# Side-chain replacements in a nanobody against a nuclear transport factor 2 family protein

The target, a nuclear transport factor 2 family protein from Xanthomonadaceae, poses a mixed chemical problem. The strands at this site intersperse charged arginines with hydrophobic valine, leucine and isoleucine, so a binder must accommodate both kinds of side chain while satisfying any backbone groups it buries.

Target sequence: MKAATIRSKVEIFFKRYTATYARAMADKPGVDKAVSDAFADYFVESGPGGVHGGKNGLVFRFMARRGFSRYRRIGVQSMEISRLEVTPLQDGQHAMAQVTWDSRTVRKADGRLVRIVFDHTYFLTLVGGKPRIFAYVATDEEAILRRHRLI

Starting nanobody: EVQLLESGGGEVQPGGSLRLSCAASGFTVSSQFMSWYRQAPGKQREWVSTITPNGNTYYAESVKGRFTISRDNAKNTLYLQMSSLRAEDTAVYYCATQRFPERWEINSEAEIYWGQGTLVTVKP

The two are predicted to dock like this:
Amino acid sequence: MKAATIRSKVEIFFKRYTATYARAMADKPGVDKAVSDAFADYFVESGPGGVHGGKNGLVFRFMARRGFSRYRRIGVQSMEISRLEVTPLQDGQHAMAQVTWDSRTVRKADGRLVRIVFDHTYFLTLVGGKPRIFAYVATDEEAILRRHRLI
Amino acid sequence: EVQLLESGGGEVQPGGSLRLSCAASGFTVSSQFMSWYRQAPGKQREWVSTITPNGNTYYAESVKGRFTISRDNAKNTLYLQMSSLRAEDTAVYYCATQRFPERWEINSEAEIYWGQGTLVTVKP
């Protein structure tokens, strides 16, 4: 697969992935399945708590639902991508994506509207034609939220 | 130009009710984060309630269960229904809107635009 085709497919993927987050913040049904469909059958996360791997199954879908519910309880109104940088790999089957998430949150302590950004790096496989996340590196979102009194 | 004009303040007995109104111009109420704040004599201005464009509502703990924020999009008007009023609710109440500037800033608070305020007095 050529580099320009990989960039296009990954850009379309993240447009859909962002739309899934918009539905999640609106508490629409079926979001956990839509998130699961964005991931490979097995994937690895690394963040401040270390490296963890897992199967893309019912436990993952449950954790996704729980995570979205927590965002809503915190007061998150939207999660959008403000920067996307795609690096196709030379094998024509994989890509890295550097993503800046931009969230708008109502801080419940004082009712102020706060904009929080955080960075994730995703690794996607296009084996089988459709992009799927098989690994990502996450920022310490908890620390950022605590710094701004959102938790 | 953003303008916010509050009304509906006045004197009320403890346990009474009032409805505050905020007529907005220069923007559409349903497209903005709309808030009520209040300031008691000698105190800092404090948050009371917020309604979001999606219709989600949030309340300060001190007013939860007693106050209801709402809006009428056809009248471009924000409301605060206050019930079970107490002496400590005596304050000037401000309508406010919160907007991020078009220029993007990381990890920032939105700009806040204030009305002139309306006085609510709950008699001792």
């Amino acid at each position: 697969m050529k580099a320009a085709t990989i960039r296009s497919k990954v850009e379309i993927f993240f447009k859909r992935y962002t739309a899934t987050y918009a539905r999640a913040m609106a508490d629409k049904p079926g979001v956990d399945k839509a998130v699961s469909d964005a991931f490979a059958d097995y994937f690895v996360e690394s963040g401040p708590g270390g490296v963890h791997g897992g199967k893309n199954g019912l436990v993952f879908r449950f954790m996704a639902r729980r995570g979205f519910s927590r965002y809503r309880r915190i007061g998150v109104q939207s999660m959008e991508i403000s920067r996307l940088e795609v690096t196709p790999l030379q094998d024509g089957q994989h890509a890295m994506a550097q993503v800046t998430w931009d969230s708008r949150t109502v801080r419940k302590a004082d009712g102020r509207l706060v904009r929080i950004v955080f960075d994730h790096t995703y690794f996607l496989t296009l084996v089988g034609g459709k992009p799927r996340i098989f690994a990502y590196v996450a920022t310490d979102e908890e620390a950022i939220l605590r710094r701004h009194r959102l938790i | 130009e953003v303008q916010l004009l509050e009304s509906g303040g006045g004197e009320v007995q403890p346990g009474g009710s009032l409805r505050l109104s905020c007529a907005a111009s220069g923007f559409t109420v349903s497209s903005q984060f709309m808030s009520w704040y209040r300031q008691a004599p000698g105190k800092q201005r404090e948050w009371v309630s917020t309604i979001t464009p999606n219709g989600n509502t949030y309340y300060a703990e001190s007013v939860k269960g007693r106050f209801t924020i709402s809006r009428d999009n056809a009248k471009n008007t924000l409301y605060l229904q206050m019930s079970s009023l107490r002496a400590e609710d005596t304050a000037v109440y401000y309508c406010a809107t919160q907007r991020f500037p078009e220029r993007w800033e990381i990890n920032s608070e939105a700009e806040i635009y204030w009305g002139q305020g309306t006085l609510v007095t709950v008699k001792p």

Residues are numbered sequentially along each chain, without an antibody numbering scheme. All structures and binding outcomes here are computed, not measured.

In the starting model, the binder's CDR3 loop runs along target residues Gly111 to Val117, while CDR1, CDR2 and the framework meet the adjoining surface. Each design is made from, and compared with, the best so far, called the incumbent.

## 1. Position 110

Histidine in place of the binder's Ala110 greatly worsens predicted binding. The backbone of this CDR3 alanine hydrogen-bonds to target Arg112 and Leu113, and the residue rests against that leucine. The variant yields no reliable complex, so crowding by the larger ring is only an inference. Alanine stays.

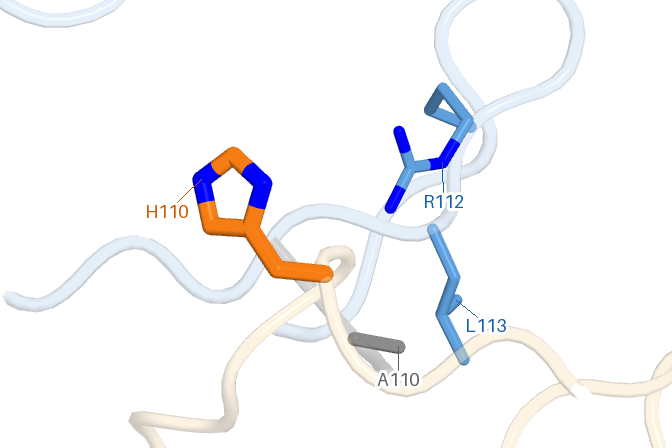
Histidine (orange) in place of Ala110 (gray), overlaid on the incumbent's pose, with target Arg112 and Leu113 (blue). Only one of the repeated predictions is pictured each time, with dashes for its possible hydrogen bonds; the description keeps to bonds found in a majority of the models.

## 2. Positions 50, 107 and 108

With glutamine in place of Thr50 and tryptophans in place of Asn107 and Ser108, computed binding is much weaker. In the incumbent, Thr50 of CDR2 only grazes target Gly111, whereas both CDR3 residues pair with the backbone of target Arg115. Two bulky rings may disrupt that pairing, but the variant cannot be placed with confidence and no replacement is tested alone. All three are dropped.

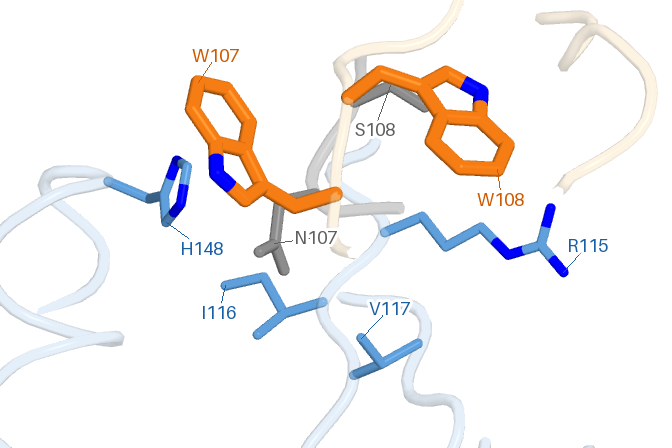
Tryptophans in place of Asn107 and Ser108, with target Arg115, Ile116, Val117 and His148.

## 3. Positions 33, 100 and 110

If we introduce leucines in place of Phe33 and Phe100, and valine in place of Ala110, we predict far looser binding. The binder's Phe33, in CDR1, covers target Gln77, Val106 and Leu113, while its Phe100, in CDR3, covers target Arg104 and Leu113 to Arg115. Lost aromatic surface or added bulk at position 110 could be responsible, though no dependable model settles this. The starting design stands.

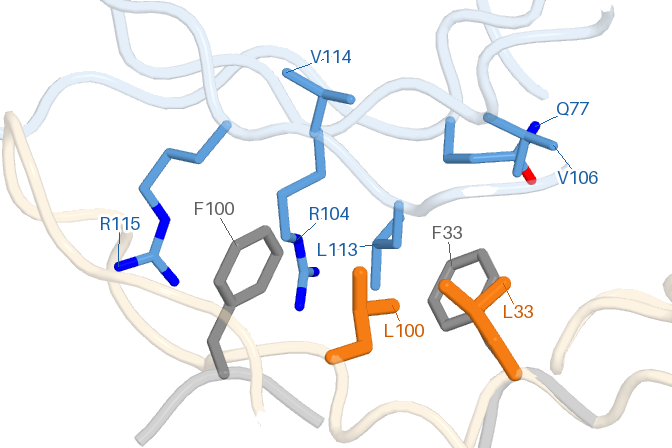
Leucines in place of Phe33 and Phe100, overlaid on the incumbent's pose, with target Gln77, Arg104, Val106 and Leu113 to Arg115.

## 4. Position 104

Proline in place of Trp104 seems to enhance predicted affinity. The CDR3 tryptophan hydrogen-bonds to target Asp102 and lies against target Arg115 and Val117. Proline keeps only the Arg115 contact and adds a backbone hydrogen bond to it, while binder Asn107 gains contact with target Ile116 and His148. The loop may fit the strand better without the large ring. This design becomes the incumbent.

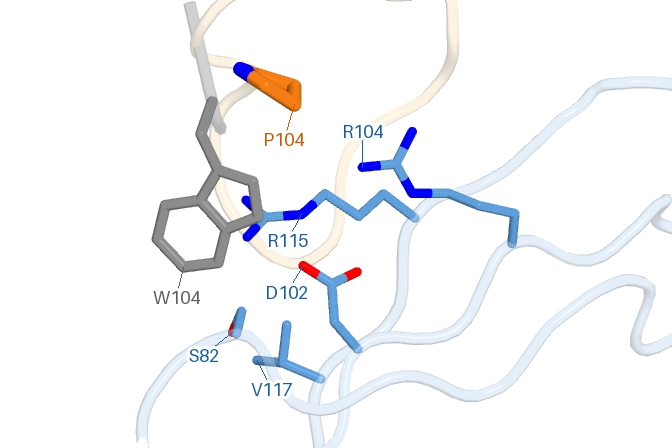
Proline in place of Trp104, with target Asp102, Arg115 and Val117.

## 5. Positions 106 and 109

Leucine in place of Ile106 and tyrosine in place of Glu109, both in CDR3, worsen modelled binding. Leucine preserves the contact with target Val117. Tyrosine exchanges salt bridges to target Arg107 and Arg112 for packing and a hydrogen bond to the former. Binder Tyr37 and Gln98 each lose a hydrogen bond, so the cost may be spread across the interface. Neither replacement is kept.

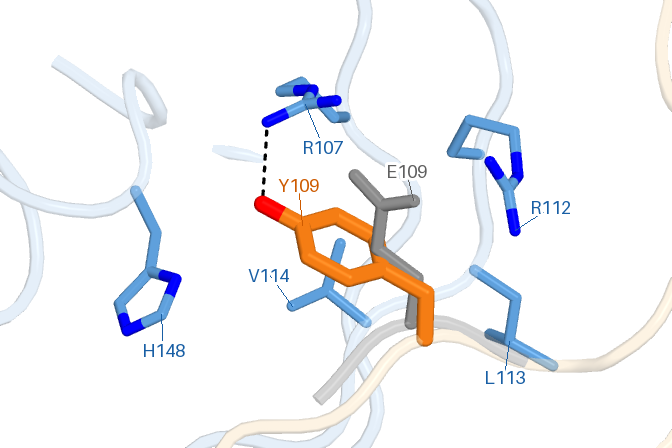
Tyrosine in place of Glu109, with target Arg107, Arg112 and Val114.

## 6. Positions 58 and 110

For histidine in place of Tyr58 and tryptophan in place of Ala110, the computation gives much weaker binding. The CDR2 tyrosine hydrogen-bonds to target Gln77 and touches target Val106 and Lys108. The variant's contacts are uncertain, but the result echoes design 1 and suggests that binder position 110 has little spare room. The incumbent remains.

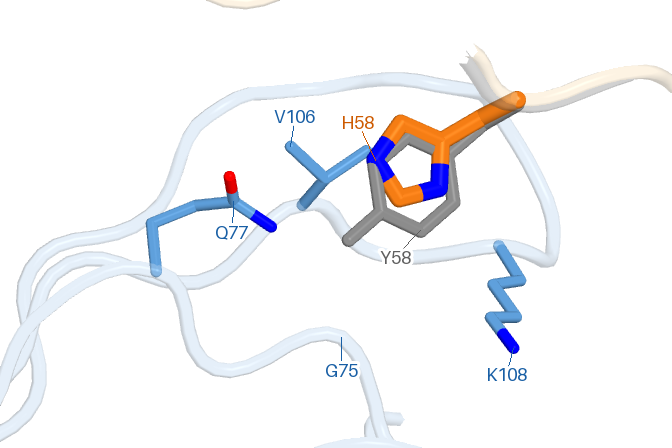
Histidine in place of Tyr58, overlaid on the incumbent's pose, with target Gln77, Val106 and Lys108.

## 7. Position 105

If we put lysine in place of Glu105, predicted binding stays about steady. Both residues hydrogen-bond to target Arg115 through the CDR3 backbone, which probably explains why reversing the side-chain charge matters so little. Glutamate is retained.

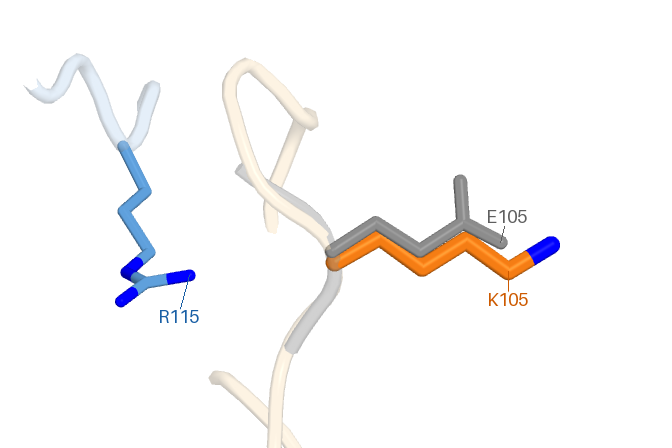
Lysine in place of Glu105, with target Arg115.

## 8. Positions 104 and 106

Aspartate in place of Pro104 and lysine in place of Ile106 seem to leave modelled affinity intact. Aspartate trades proline's contacts with target Arg115 for a salt bridge, and lysine still lies against target Val117. Lost hydrogen bonds from binder Tyr37 and Gln98 may offset the new charge pair. The incumbent is unchanged.

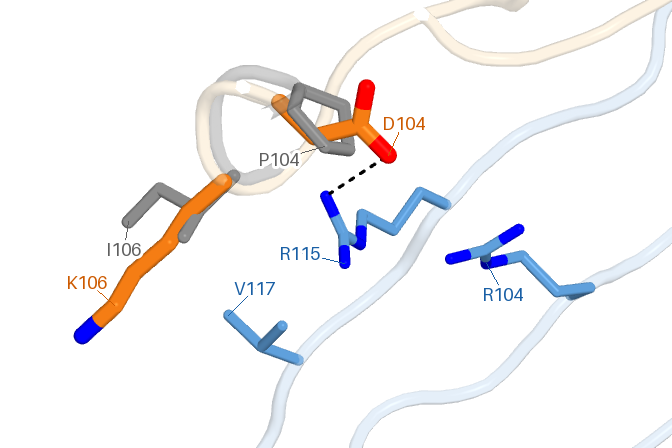
Aspartate in place of Pro104 and lysine in place of Ile106, with target Arg104, Arg115 and Val117.

## 9. Positions 33, 100 and 104

Here the design carries proline in place of Phe33, arginine in place of Phe100 and threonine in place of Pro104: predicted binding worsens sharply. Both rings that meet target Leu113 disappear, and a positive charge enters a position beside target Arg104 and Arg115. Lost packing and repulsion are plausible causes, although no trustworthy complex emerges. The design is set aside.

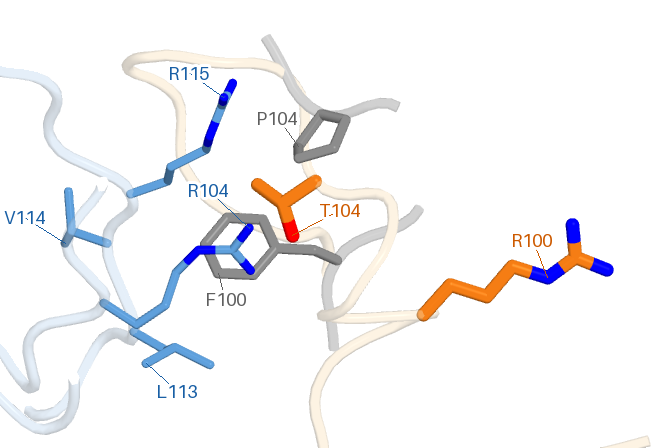
Arginine in place of Phe100 and threonine in place of Pro104, overlaid on the incumbent's pose, with target Arg104 and Leu113 to Arg115.

## 10. Position 58

With arginine in place of Tyr58, computed binding is essentially unaltered. Arginine keeps the contact with target Val106 but gives up those with target Gln77 and Lys108, suggesting that the tyrosine's ring and hydrogen bond are dispensable. The replacement is not carried forward.

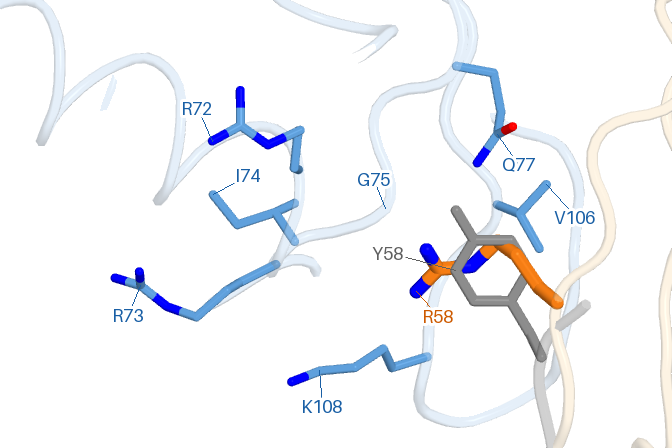
Arginine in place of Tyr58, with target Gln77, Val106 and Lys108.

## 11. Positions 58, 105 and 109

If we introduce leucine in place of Tyr58, tyrosine in place of Glu105 and tryptophan in place of Glu109, we predict tighter binding. Leucine still touches target Val106, and binder Asn56 takes over hydrogen bonding to target Gln77. The new tyrosine merely brushes target Arg115. Tryptophan forfeits two salt bridges but spreads over target Arg107, Arg112 to Val114, and His148. That broad contact may compensate, although no replacement can be credited individually. All three enter the incumbent.

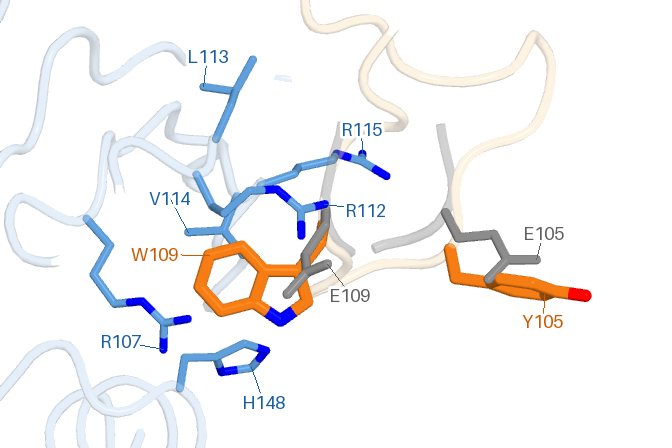
Tryptophan in place of Glu109 and tyrosine in place of Glu105, with target Arg107, Arg112 to Arg115, and His148.

## 12. Position 108

Arginine in place of Ser108 seems to diminish predicted affinity severely. Its own backbone bond to target Arg115 survives, but binder Pro104 and Asn107 lose theirs, and binder Ile106 leaves target Val117. A long, positive side chain beside this arginine-rich strand probably displaces the neighboring stretch of CDR3. Serine stays.

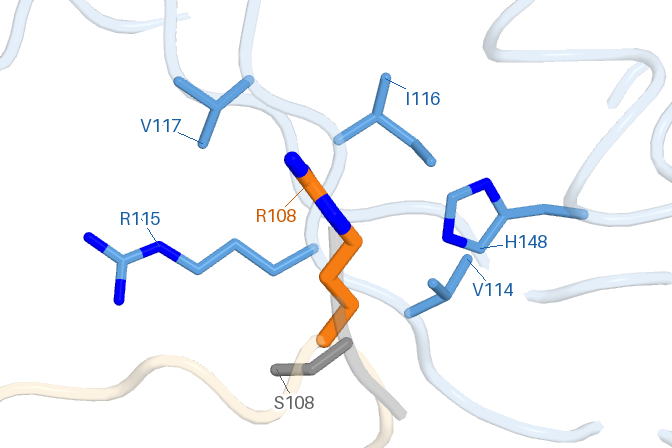
Arginine in place of Ser108, with target Val114 to Val117 and His148.

## 13. Positions 33 and 50

With tyrosine in place of Phe33 and valine in place of Thr50, modelled binding holds. Tyrosine loses touch with target Arg104 but still covers target Gln77, Val106 and Leu113, consistent with either aromatic ring serving here. Valine, like threonine, scarcely reaches the target. Neither is adopted.

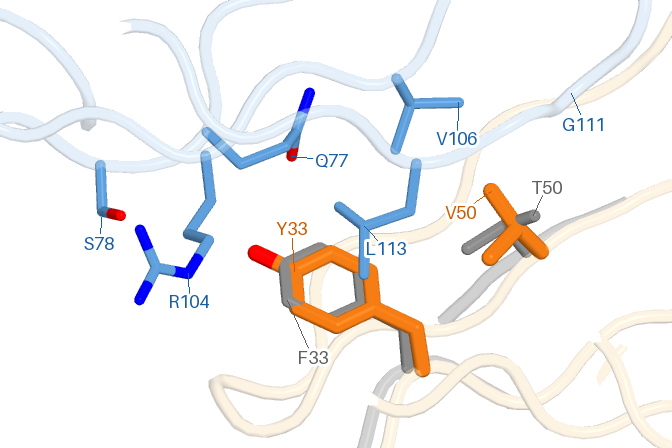
Tyrosine in place of Phe33 and valine in place of Thr50, with target Gln77, Val106, Gly111 and Leu113.

## 14. Positions 98, 105 and 107

For threonine in place of Gln98, glutamate in place of Tyr105 and tryptophan in place of Asn107, computed binding is far weaker. In the incumbent's CDR3, Gln98 hydrogen-bonds to the target backbone at Gly111 and Leu113, and Asn107 does so at target Val117. The variant has no well-defined binding mode. Because earlier incumbents carry Glu105, losing the two amides is the likelier cause. The incumbent stands.

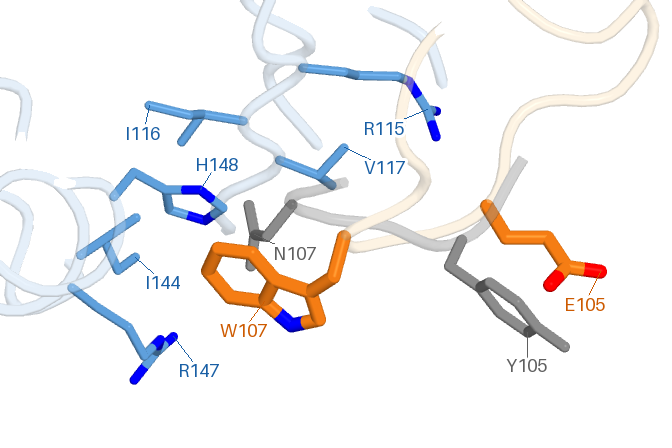
Tryptophan in place of Asn107 and glutamate in place of Tyr105, with target Arg115, Val117, Ile144 and His148.

## 15. Positions 106 and 109

If we put arginine in place of Ile106 and glutamate in place of Trp109, tighter binding is expected. Arginine maintains the contact with target Val117 and adds a salt bridge to target Asp119, which the lysine of design 8 does not form. Glutamate gives up tryptophan's packing and restores the bridges to target Arg107 and Arg112. Better charge pairing plausibly underlies the joint gain, and both replacements are carried forward.

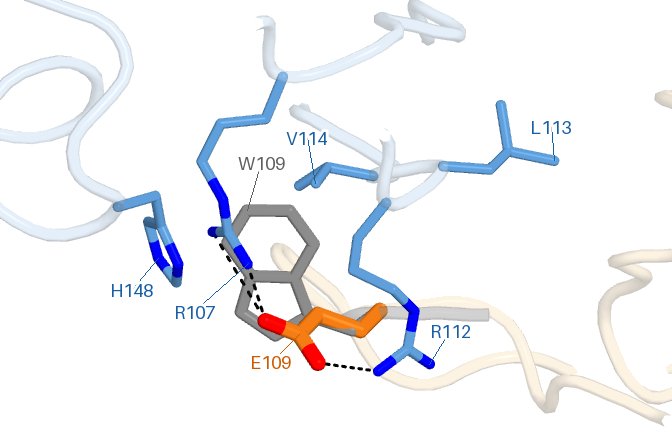
Glutamate in place of Trp109, with target Arg107, Arg112, Val114 and His148.

## 16. Position 109

Leucine in place of Glu109 seems to leave predicted affinity intact. Both salt bridges vanish, and leucine instead leans on target Arg112. Nonpolar contact can apparently substitute for charge pairing here, so those bridges alone are unlikely to explain design 15. Glutamate remains.

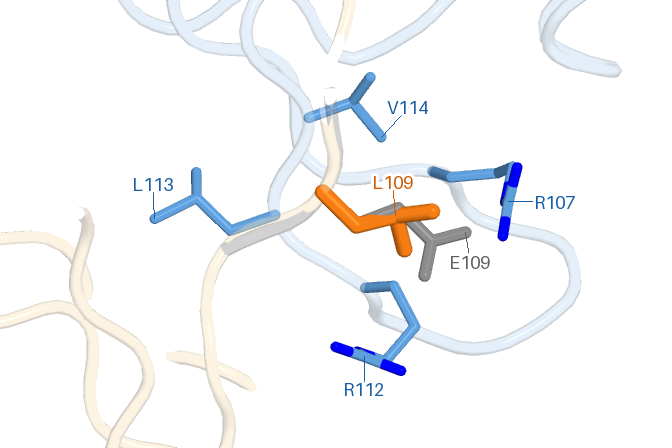
Leucine in place of Glu109, with target Arg107 and Arg112 to Val114.

## The resulting nanobody

Design 15 is the best overall, with predicted binding far better than that of the start. It carries leucine in place of Tyr58, proline in place of Trp104, tyrosine in place of Glu105 and arginine in place of Ile106.

Final sequence: EVQLLESGGGEVQPGGSLRLSCAASGFTVSSQFMSWYRQAPGKQREWVSTITPNGNTLYAESVKGRFTISRDNAKNTLYLQMSSLRAEDTAVYYCATQRFPERPYRNSEAEIYWGQGTLVTVKP

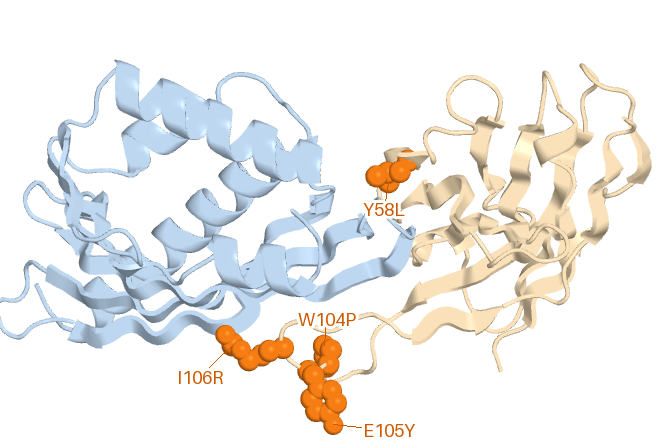
The final complex, with the target pale blue, the binder pale orange and side chains that differ from the start as orange spheres.

## What this target wants from a binder

The predictions favor a CDR3 whose backbone, at positions 107, 108 and 110, pairs with target Arg115 and Leu113. The best designs keep small side chains at binder positions 108 and 110, amides at 98 and 107 to bond with the target backbone, and aromatic rings at 33 and 100 around target Leu113. Evidence for the amides and rings comes only from combined replacements.

Proline is favored over tryptophan at binder position 104, and arginine at 106 appears to suit target Val117 and Asp119 together. Binder positions 58, 105 and 109 accept both charged and uncharged side chains. The clearest choices to avoid are histidine at 110 and arginine at 108, each of which alone sharply weakens predicted binding; other bulky residues at binder positions 107, 108 and 110 are also suspect.